# Redesigning a nanobody against a Calditrichota rhodanese domain-containing protein

Target sequence: MQTRDVLTEKRLWELEEMVAEISPEELKRKMDEGEIFHLVEVSNQNDYNSGHLPGALFIPMSKLIDEANKRFQKFEQIVIYTVESNSSAGLFAVRKLQRDGFSNVMWLKEGKAGWKNAGYPLESEKIETETSDS

Starting nanobody: QVQLQESGGGLVQAGGSLRLSCTYSGQTSSIYAMGWFRQAPGKERETVATISRRGSSTQYADAVKGRFTISRDNAKDTVYLEMNSLKPEDTAVYYCASTKGMRGTREDWNWGQGTQVTVSS

Predicted structure:
């Protein structure tokens, strides 16, 4: 019989707030397979310009929800990463998206640092990353 | 450049089925992924389904999950959309699309001319 145990309620809350994680190796596999997903660096412009994961979009935390709603549909795969491993900002970004109805959000918990440590290359950006076609 | 040609659209009663086909040609080695999009009158074009380059990974819009299946036959340079249990709200022009990159934003897709699907009640 279900009780009002504090630990039980915490477990239920944790299950509802669970964040799917993805390793650098699995992310690389998705790229090699040719999967469509939105890879999003939540950081600042300088961090992004100095090197980012291949194909990543830059979105600062303050614009995350607005840009996601503008550019992504709720069912689409989204992979969120930050500069450092296991950043609380990365976790908050994923949870914000989930609470806004994005149902397929994953966290690259190891971040840009973990990607580099796994031996995978970065891209650099020298021009606008969101240029309209023209 | 990649050329896309859709076929298989038409008029069907609710509950019915259709299979759309899309043949692709040209610089097909540059294709990263393929997809089907649709646009109903007065609405924006929306993603219906995507399929990875190698065909092992697919994604579907929530509105079509369990009813539609995307597949590809690389020997025939063709992508399919099998549509089952069709509803009037599935009425739209359906577009085959290809992209050269992982991002999958609307600006990155190259579309065909589209094929009309009309589902009568």
């Amino acid at each position: 019989m279900q009780t009002r145990d504090v630990l039980t309620e915490k477990r239920l809350w944790e299950l509802e707030e669970m964040v799917a994680e993805i390793s650098p190796e699995e992310l690389k596999r998705k790229m090699d397979e040719g999967e469509i997903f939105h890879l999003v660096e939540v950081s600042n412009q300088n961090d992004y310009n100095s090197g980012h994961l291949p194909g990543a979009l830059f979105i600062p935390m303050s614009k995350l929800i607005d840009e996601a709603n503008k550019r992504f549909q709720k069912f689409e795969q989204i992979v969120i990463y930050t500069v450092e491993s296991n950043s609380s900002a990365g976790l908050f970004a994923v949870r914000k998206l989930q609470r806004d109805g994005f149902s397929n959000v994953m966290w690259l918990k190891e971040g840009k640092a973990g990607w580099k440590n796994a031996g995978y290359p970065l891209e650099s950006e020298k021009i606008e990353t969101e240029t309209s076609d023209s | 450049q990649v050329q896309l040609q859709e076929s298989g659209g038409g008029l069907v009663q609710a509950g019915g089925s259709l299979r759309l086909s899309c043949t692709y040609s040209g610089q097909t080695s540059s294709i990263y992924a393929m997809g089907w999009f649709r646009q109903a009158p007065g609405k924006e074009r929306e993603t219906v389904a995507t399929i990875s380059r190698r065909g092992s990974s697919t994604q579907y819009a929530d509105a079509v999950k369990g009813r539609f299946t995307i597949s590809r036959d690389n020997a025939k340079d063709t992508v399919y959309l099998e549509m089952n249990s069709l509803k009037p709200e599935d009425t739209a022009v359906y577009y085959c699309a290809s992209t050269k990159g992982m991002r999958g934003t609307r600006e990155d897709w190259n579309w065909g001319q589209g094929t009309q699907v009309t589902v009568s009640s």

Numbering runs sequentially along each chain rather than following an antibody scheme. All structures and binding changes here are a model's predictions, not measurements.

The site centres on the target's M31 to H38, which runs from a helix through a loop into a strand. Nearby lie its G55, L57 and the stretch from R71 to Q77. The nanobody approaches with all three CDR loops and part of its framework. Each trial mutates the running best, initially the starting nanobody.

## Trial 1: R54H, S56T, R103N

Problem: In CDR2, R54 rests against target E33 and S56 hydrogen-bonds to it. In CDR3, R103 meets target L57 and bonds through its backbone to H38. What do these replacements do?

Solution: Predicted binding is improved, and all three mutations are carried forward. H54 and T56 both hydrogen-bond to E33 and lie against it. N103 keeps the old contacts and adds bonds to the target backbone at L39 and G55. Short polar side chains may suit these spots, though the credit is shared.

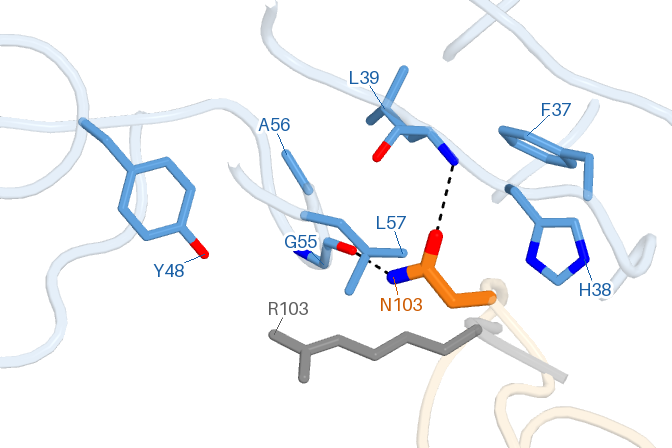
R103N near target H38, L39, G55 and L57, with the old side chain gray, the new one orange and target residues blue. The close-ups each come from a single predicted structure, whose polar contacts are dashed; the text follows the consensus of the predictions, so the two can differ.

## Trial 2: R53G, H54R, M102G

Problem: In CDR2, R53 and H54 hold the target's D32 to G34. CDR3's M102 nestles among target M31, F37, L39 and G55. How do two glycines and a restored arginine fare?

Solution: The variant scores far below the running best, and the model cannot place it reliably. Glycine removes side-chain packing and probably loosens both loops.

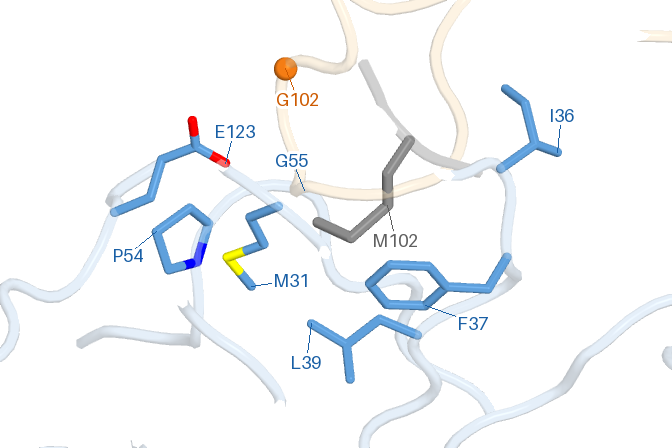
M102G near target M31, F37 and L39, with the variant laid onto the earlier pose.

## Trial 3: Y32F, S52Y, M102I

Problem: CDR1's Y32 covers target G34 to I36 and bonds to the E35 backbone. CDR2's S52 bonds to target E33, and M102 lies by M31 and F37. Do more hydrophobic residues suit?

Solution: The modelled interaction gets much weaker, with no dependable pose. Phenylalanine lacks the bonding hydroxyl, and tyrosine may be too large for position 52.

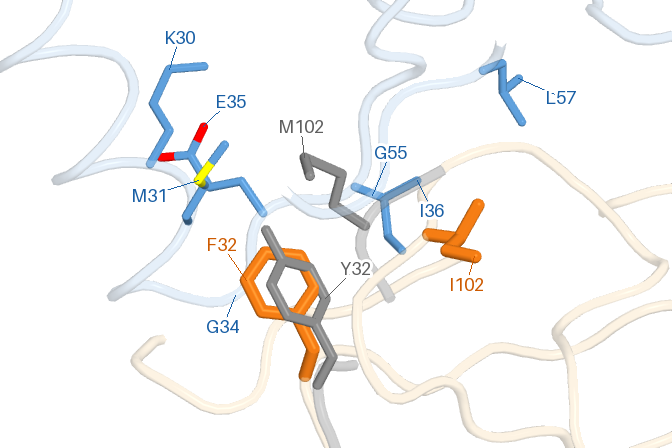
Y32F and M102I near target M31, E35 and I36, overlaid on the earlier pose.

## Trial 4: Y32S, R53Q, W109M

Problem: Y32 and CDR3's W109 both lean on target I36, while R53 bonds to the backbone of D32 and E33. What happens with smaller side chains?

Solution: Predicted binding is sharply reduced, and placement becomes uncertain. Stripping both aromatic rings from around the hydrophobic I36 is a plausible cause.

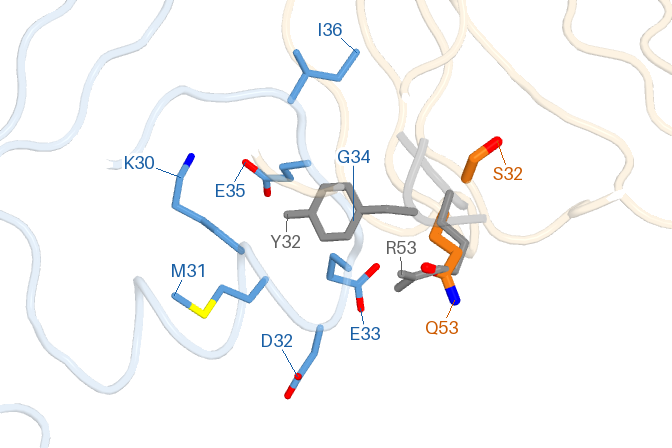
Y32S and R53Q beside target D32 to I36.

## Trial 5: Y32F, S52D

Problem: Y32 bonds to the target's E35 backbone, and S52 sits against E33 and E35. What follows when both lose their hydroxyls?

Solution: The pair is computed to be highly unfavorable, and no reliable complex emerges. Aspartate beside the glutamates probably brings repulsion, although Y32F may contribute.

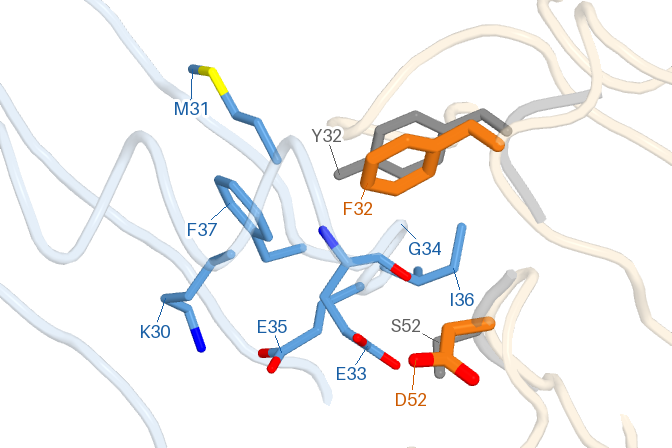
Y32F and S52D near target E33 and E35, overlaid on the earlier pose.

## Trial 6: S52L, Q59T

Problem: S52 bonds to target E33, and Q59, also in CDR2, to the I36 backbone. Can leucine and threonine serve here?

Solution: This design is far inferior by the score, and its pose is unresolved. Leucine's side chain cannot hydrogen-bond, and threonine may fall short of glutamine's reach.

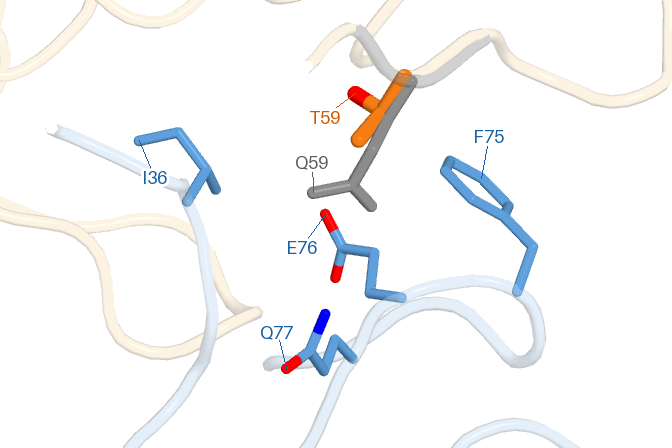
Q59T near target I36 and Q77, overlaid on the earlier pose.

## Trial 7: T99S, G101R, R106S

Problem: In CDR3, T99 and G101 graze target I36, and R106 brushes K70. How much do such light contacts matter?

Solution: Predicted binding drops steeply, leaving no trustworthy pose. The old contacts do not explain this, but replacing glycine might distort the loop.

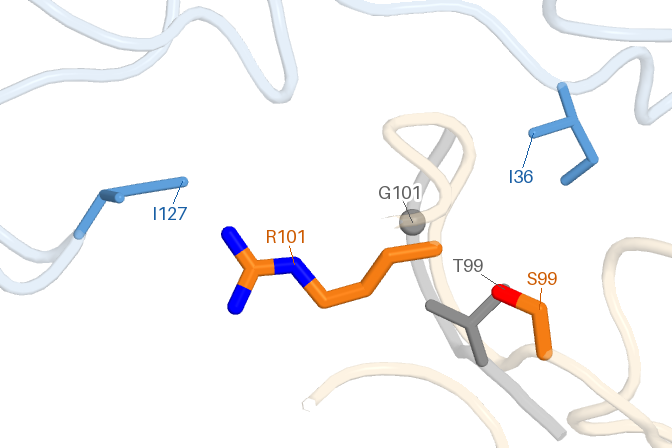
G101R and T99S near target I36 and I127.

## Trial 8: S52D, S57Q, T105Y

Problem: CDR2's S52 and S57 flank target E35, while CDR3's T105 skims H38, L57, R71 and F72. What does enlarging all three do?

Solution: The variant scores far below the running best and cannot be positioned with confidence. Aspartate by the acidic loop is again a suspect, so this says little about Q57 or Y105.

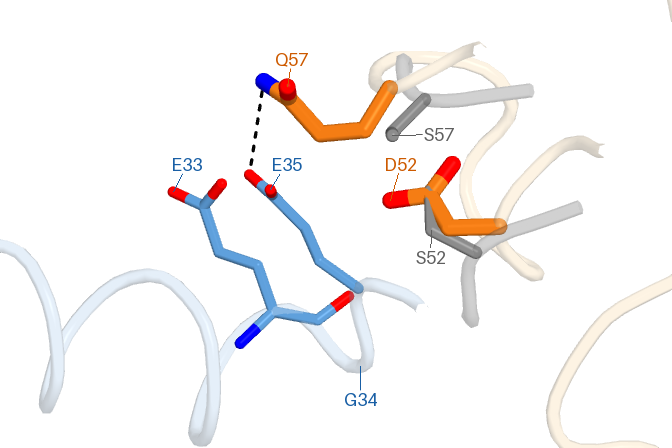
S52D and S57Q beside target E33, G34 and E35.

## Trial 9: Y32F, G55N, G104D

Problem: Y32 bonds to the target's E35 backbone. The nanobody's G55 (CDR2) and G104 (CDR3) lightly touch target E33 and H38, respectively. How does this combination fare?

Solution: The modelled interaction is much weaker, and the pose is uncertain. The glycines may allow turns that other residues resist. Y32F never appears alone, so its share is unknown.

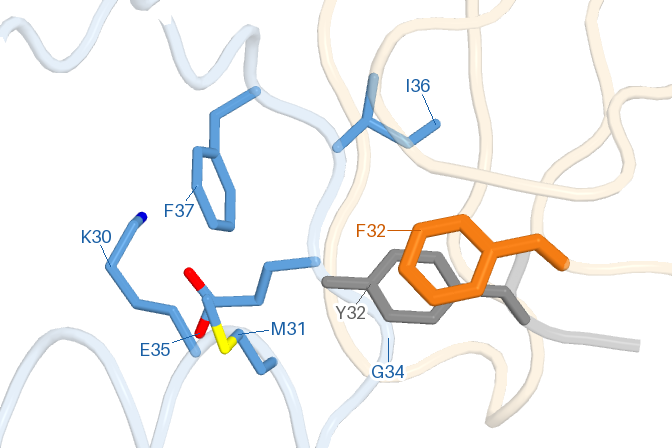
Y32F near target G34, E35 and I36.

## Trial 10: A33G, K100T

Problem: CDR1's A33 rests on target I36, and CDR3's K100 has no lasting target contact. What does trimming them do?

Solution: The change is computed to be favorable, and both mutations join the running best. G33 only grazes I36, and T100 still has no steady partner. T105 now meets target F72, while S52 loses its hold on E33 and R53 its bond to D32. These contacts do not explain the gain, which may reflect loop shape.

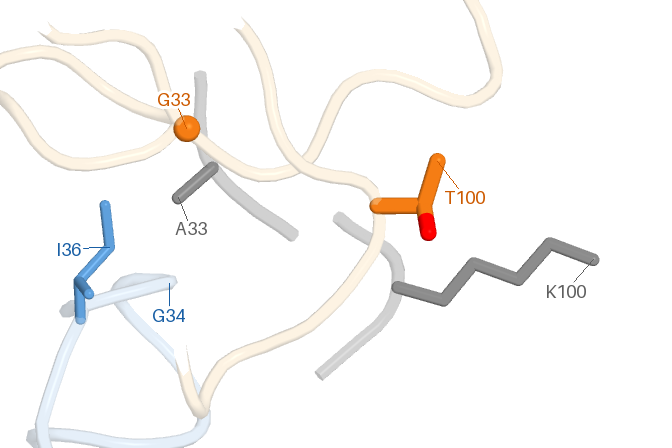
A33G and K100T with target G34 and I36.

## Trial 11: S52A, T105N

Problem: S52 lies against target E35, and T105 against F72. What comes of swapping these small hydroxyl residues?

Solution: Predicted binding is reduced. A52 only skims the target loop, and N105 shifts to L57. Framework T47 gains a bond to target E76, but R53 trades its G34 backbone bond for one to D32. A looser CDR2 fit may outweigh the gains.

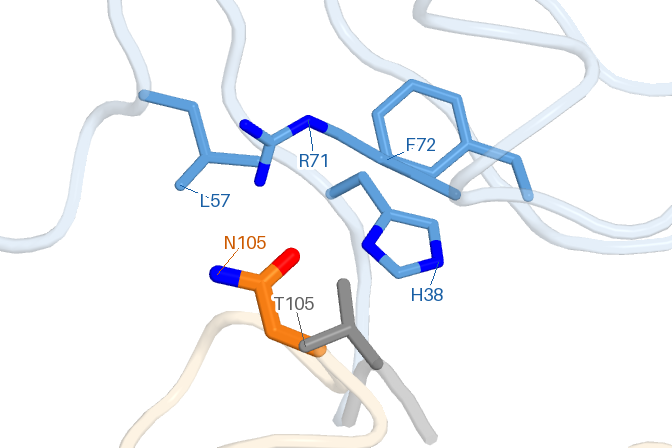
T105N among target H38, L57, R71 and F72.

## Trial 12: R53I, T105K

Problem: R53 lies against target G34, backbone bonded to backbone, and T105 touches F72. What if the positive charge moves from CDR2 to CDR3?

Solution: The result is far inferior by the score. Neither new residue keeps a stable contact. Branched isoleucine may disturb the backbone pairing, and lysine may be repelled by target R71.

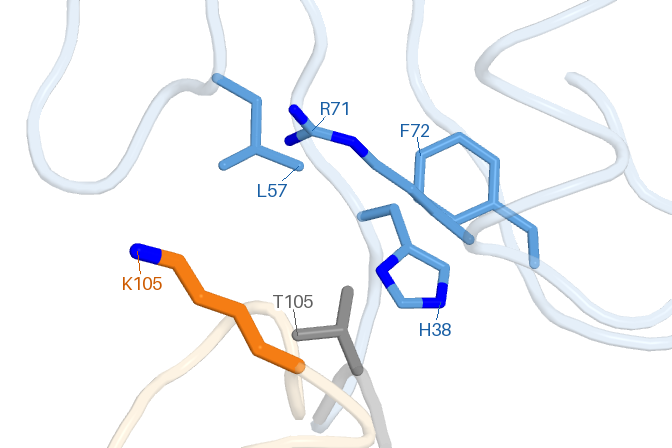
T105K near target L57, R71 and F72.

## Trial 13: I51F, H54V, S57R

Problem: In CDR2, I51 brushes target I36, H54 rests on E33 and S57 on E35. How does the acidic loop receive this set?

Solution: The modelled interaction weakens greatly, even though R57 forms a salt bridge with E35. F51 remains peripheral, V54 leaves E33, Y32 and S52 lose packing against E35, and R53 loses its G34 backbone bond. The charge pair apparently cannot offset the disturbed fit.

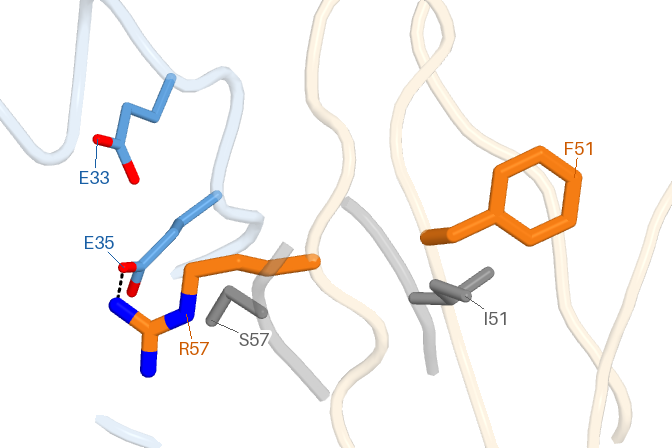
S57R and I51F with target E33 and E35.

## Trial 14: S52D, R53Y, G104S

Problem: S52 touches target E35, R53 pairs with the G34 backbone, and G104 grazes I36, H38 and E76. What do these mutations bring?

Solution: They are computed to be strongly unfavorable, with no credible pose. Removing a positive charge and adding a negative one probably suits the acidic loop poorly, and losing G104 may also cost.

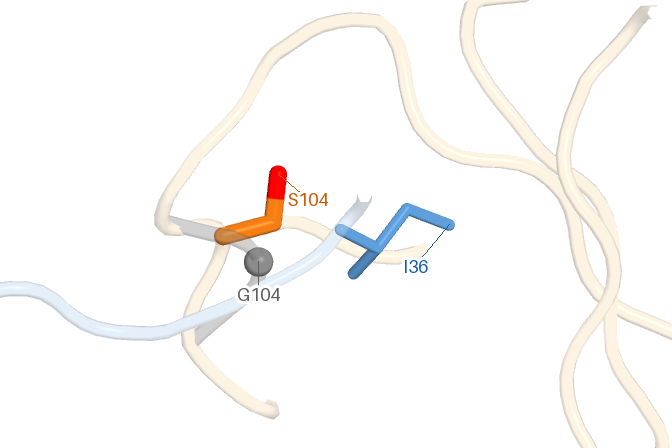
G104S near target I36.

## Trial 15: M102V, N103T, T105Y

Problem: M102 bonds to the target's F37 backbone and touches F37, L39 and G55. N103 bonds to H38 and rests on L57, and T105 meets F72. How does this reshaped CDR3 fare?

Solution: It scores above the running best, and all three mutations are kept. The pose shifts: V102 settles against target P54 and G55, T103 bonds to the F37 backbone, and Y105 lies against L57 and R71. Y32 gives up E35 and I36 for D32, while T47 gains bonds to Q73 and E76. The compact, branched residues may seat the loop so that the ring can cover leucine and arginine, but no mutation is isolated.

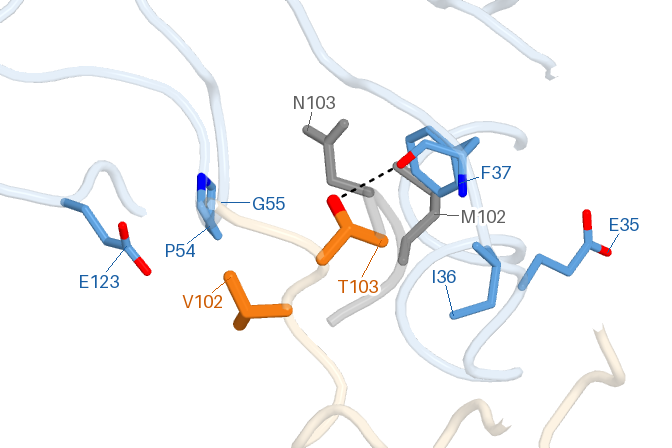
M102V and N103T near target F37, P54 and G55, with the old binder laid onto the new pose.

## Trial 16: V102Y, T103N, W109S

Problem: V102 touches target P54 and G55, T103 bonds to the F37 backbone, and W109 covers I36. What does redistributing their bulk do?

Solution: Predicted binding is greatly reduced, and the pose moves. Y102 reaches target M31 and F37 and bonds to the P54 backbone, while N103 bonds to the G55 backbone. However, S109 leaves I36, and R53 and H54 lose contacts with E33. Those losses probably dominate.

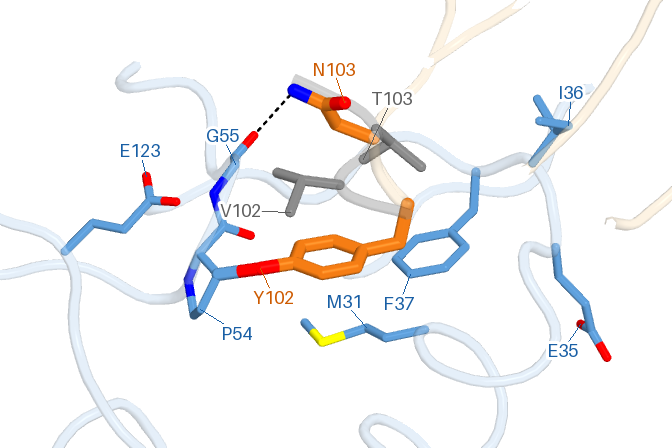
V102Y and T103N near target M31, F37, P54 and G55.

## Trial 17: G101V, D108E

Problem: In CDR3, G101 brushes target M31, and D108 forms a salt bridge with K126. What does lengthening both do?

Solution: The variant is far inferior by the score. Neither new residue holds a target contact. Y32 returns to E35 and I36, and R53 loses its hold on E33. Glutamate keeps the charge, so its extra length or a valine-distorted loop may explain the broken bridge.

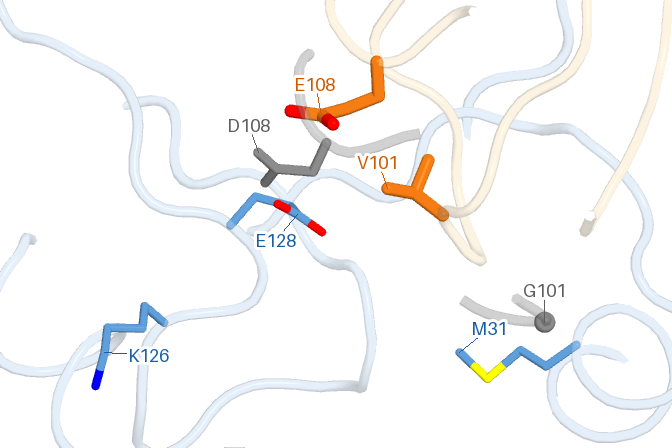
D108E and G101V with target M31, K126 and E128.

## Trial 18: S57D, T103N

Problem: S57 lies against target E35, and T103 bonds to the F37 backbone. How do aspartate and asparagine compare?

Solution: The modelled interaction gets much weaker, and the pose shifts. D57 places its negative charge beside E35, making repulsion likely. N103 only skims F37 and its neighbours, and V102 loses P54. Asparagine served in earlier running bests, so any cost probably depends on the surrounding loop.

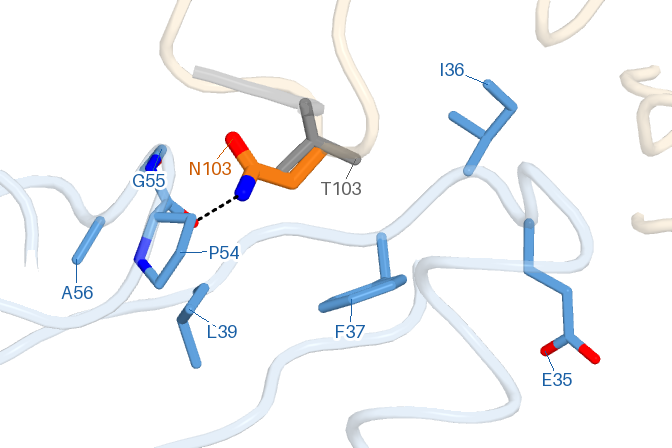
T103N near target F37, L39, G55 and A56.

## What the predictions favor

The overall best comes from trial 15 and scores far above the start, with a confidently predicted interface. It carries A33G, R54H, S56T, K100T, M102V, R103T and T105Y.

Final nanobody: QVQLQESGGGLVQAGGSLRLSCTYSGQTSSIYGMGWFRQAPGKERETVATISRHGTSTQYADAVKGRFTISRDNAKDTVYLEMNSLKPEDTAVYYCASTTGVTGYREDWNWGQGTQVTVSS

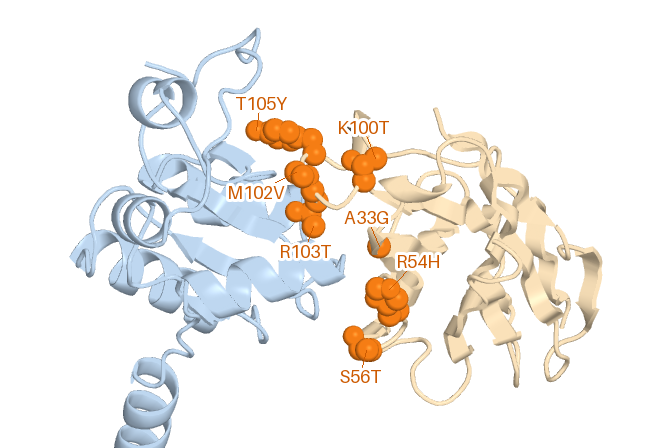
The final complex, with the target pale blue, the nanobody pale orange and side chains that differ from the start as orange spheres.

At the target's acidic E33 and E35, the predictions favor small hydroxyl residues at nanobody positions 52, 56 and 57, alongside R53 and H54. Aromatic Y32 lies against target D32 and G34, and W109 covers I36. Q59 reaches the target backbone at I36 and Q77, while framework T47 and A61 meet the stretch from Q73 to E76.

In CDR3, they favor compact V102 against target P54 and G55, T103 bonding to the F37 backbone, and aromatic Y105 over L57 and R71. R106 and D108 supply charges complementary to target E76 and K126.

Because mutations always came in groups, the cautions are inferences: avoid negative charge at nanobody positions 52 and 57, bulk at 52, lysine at 105, loss of the rings at 32 and 109, and replacement of R53 or the glycines at 101 and 104.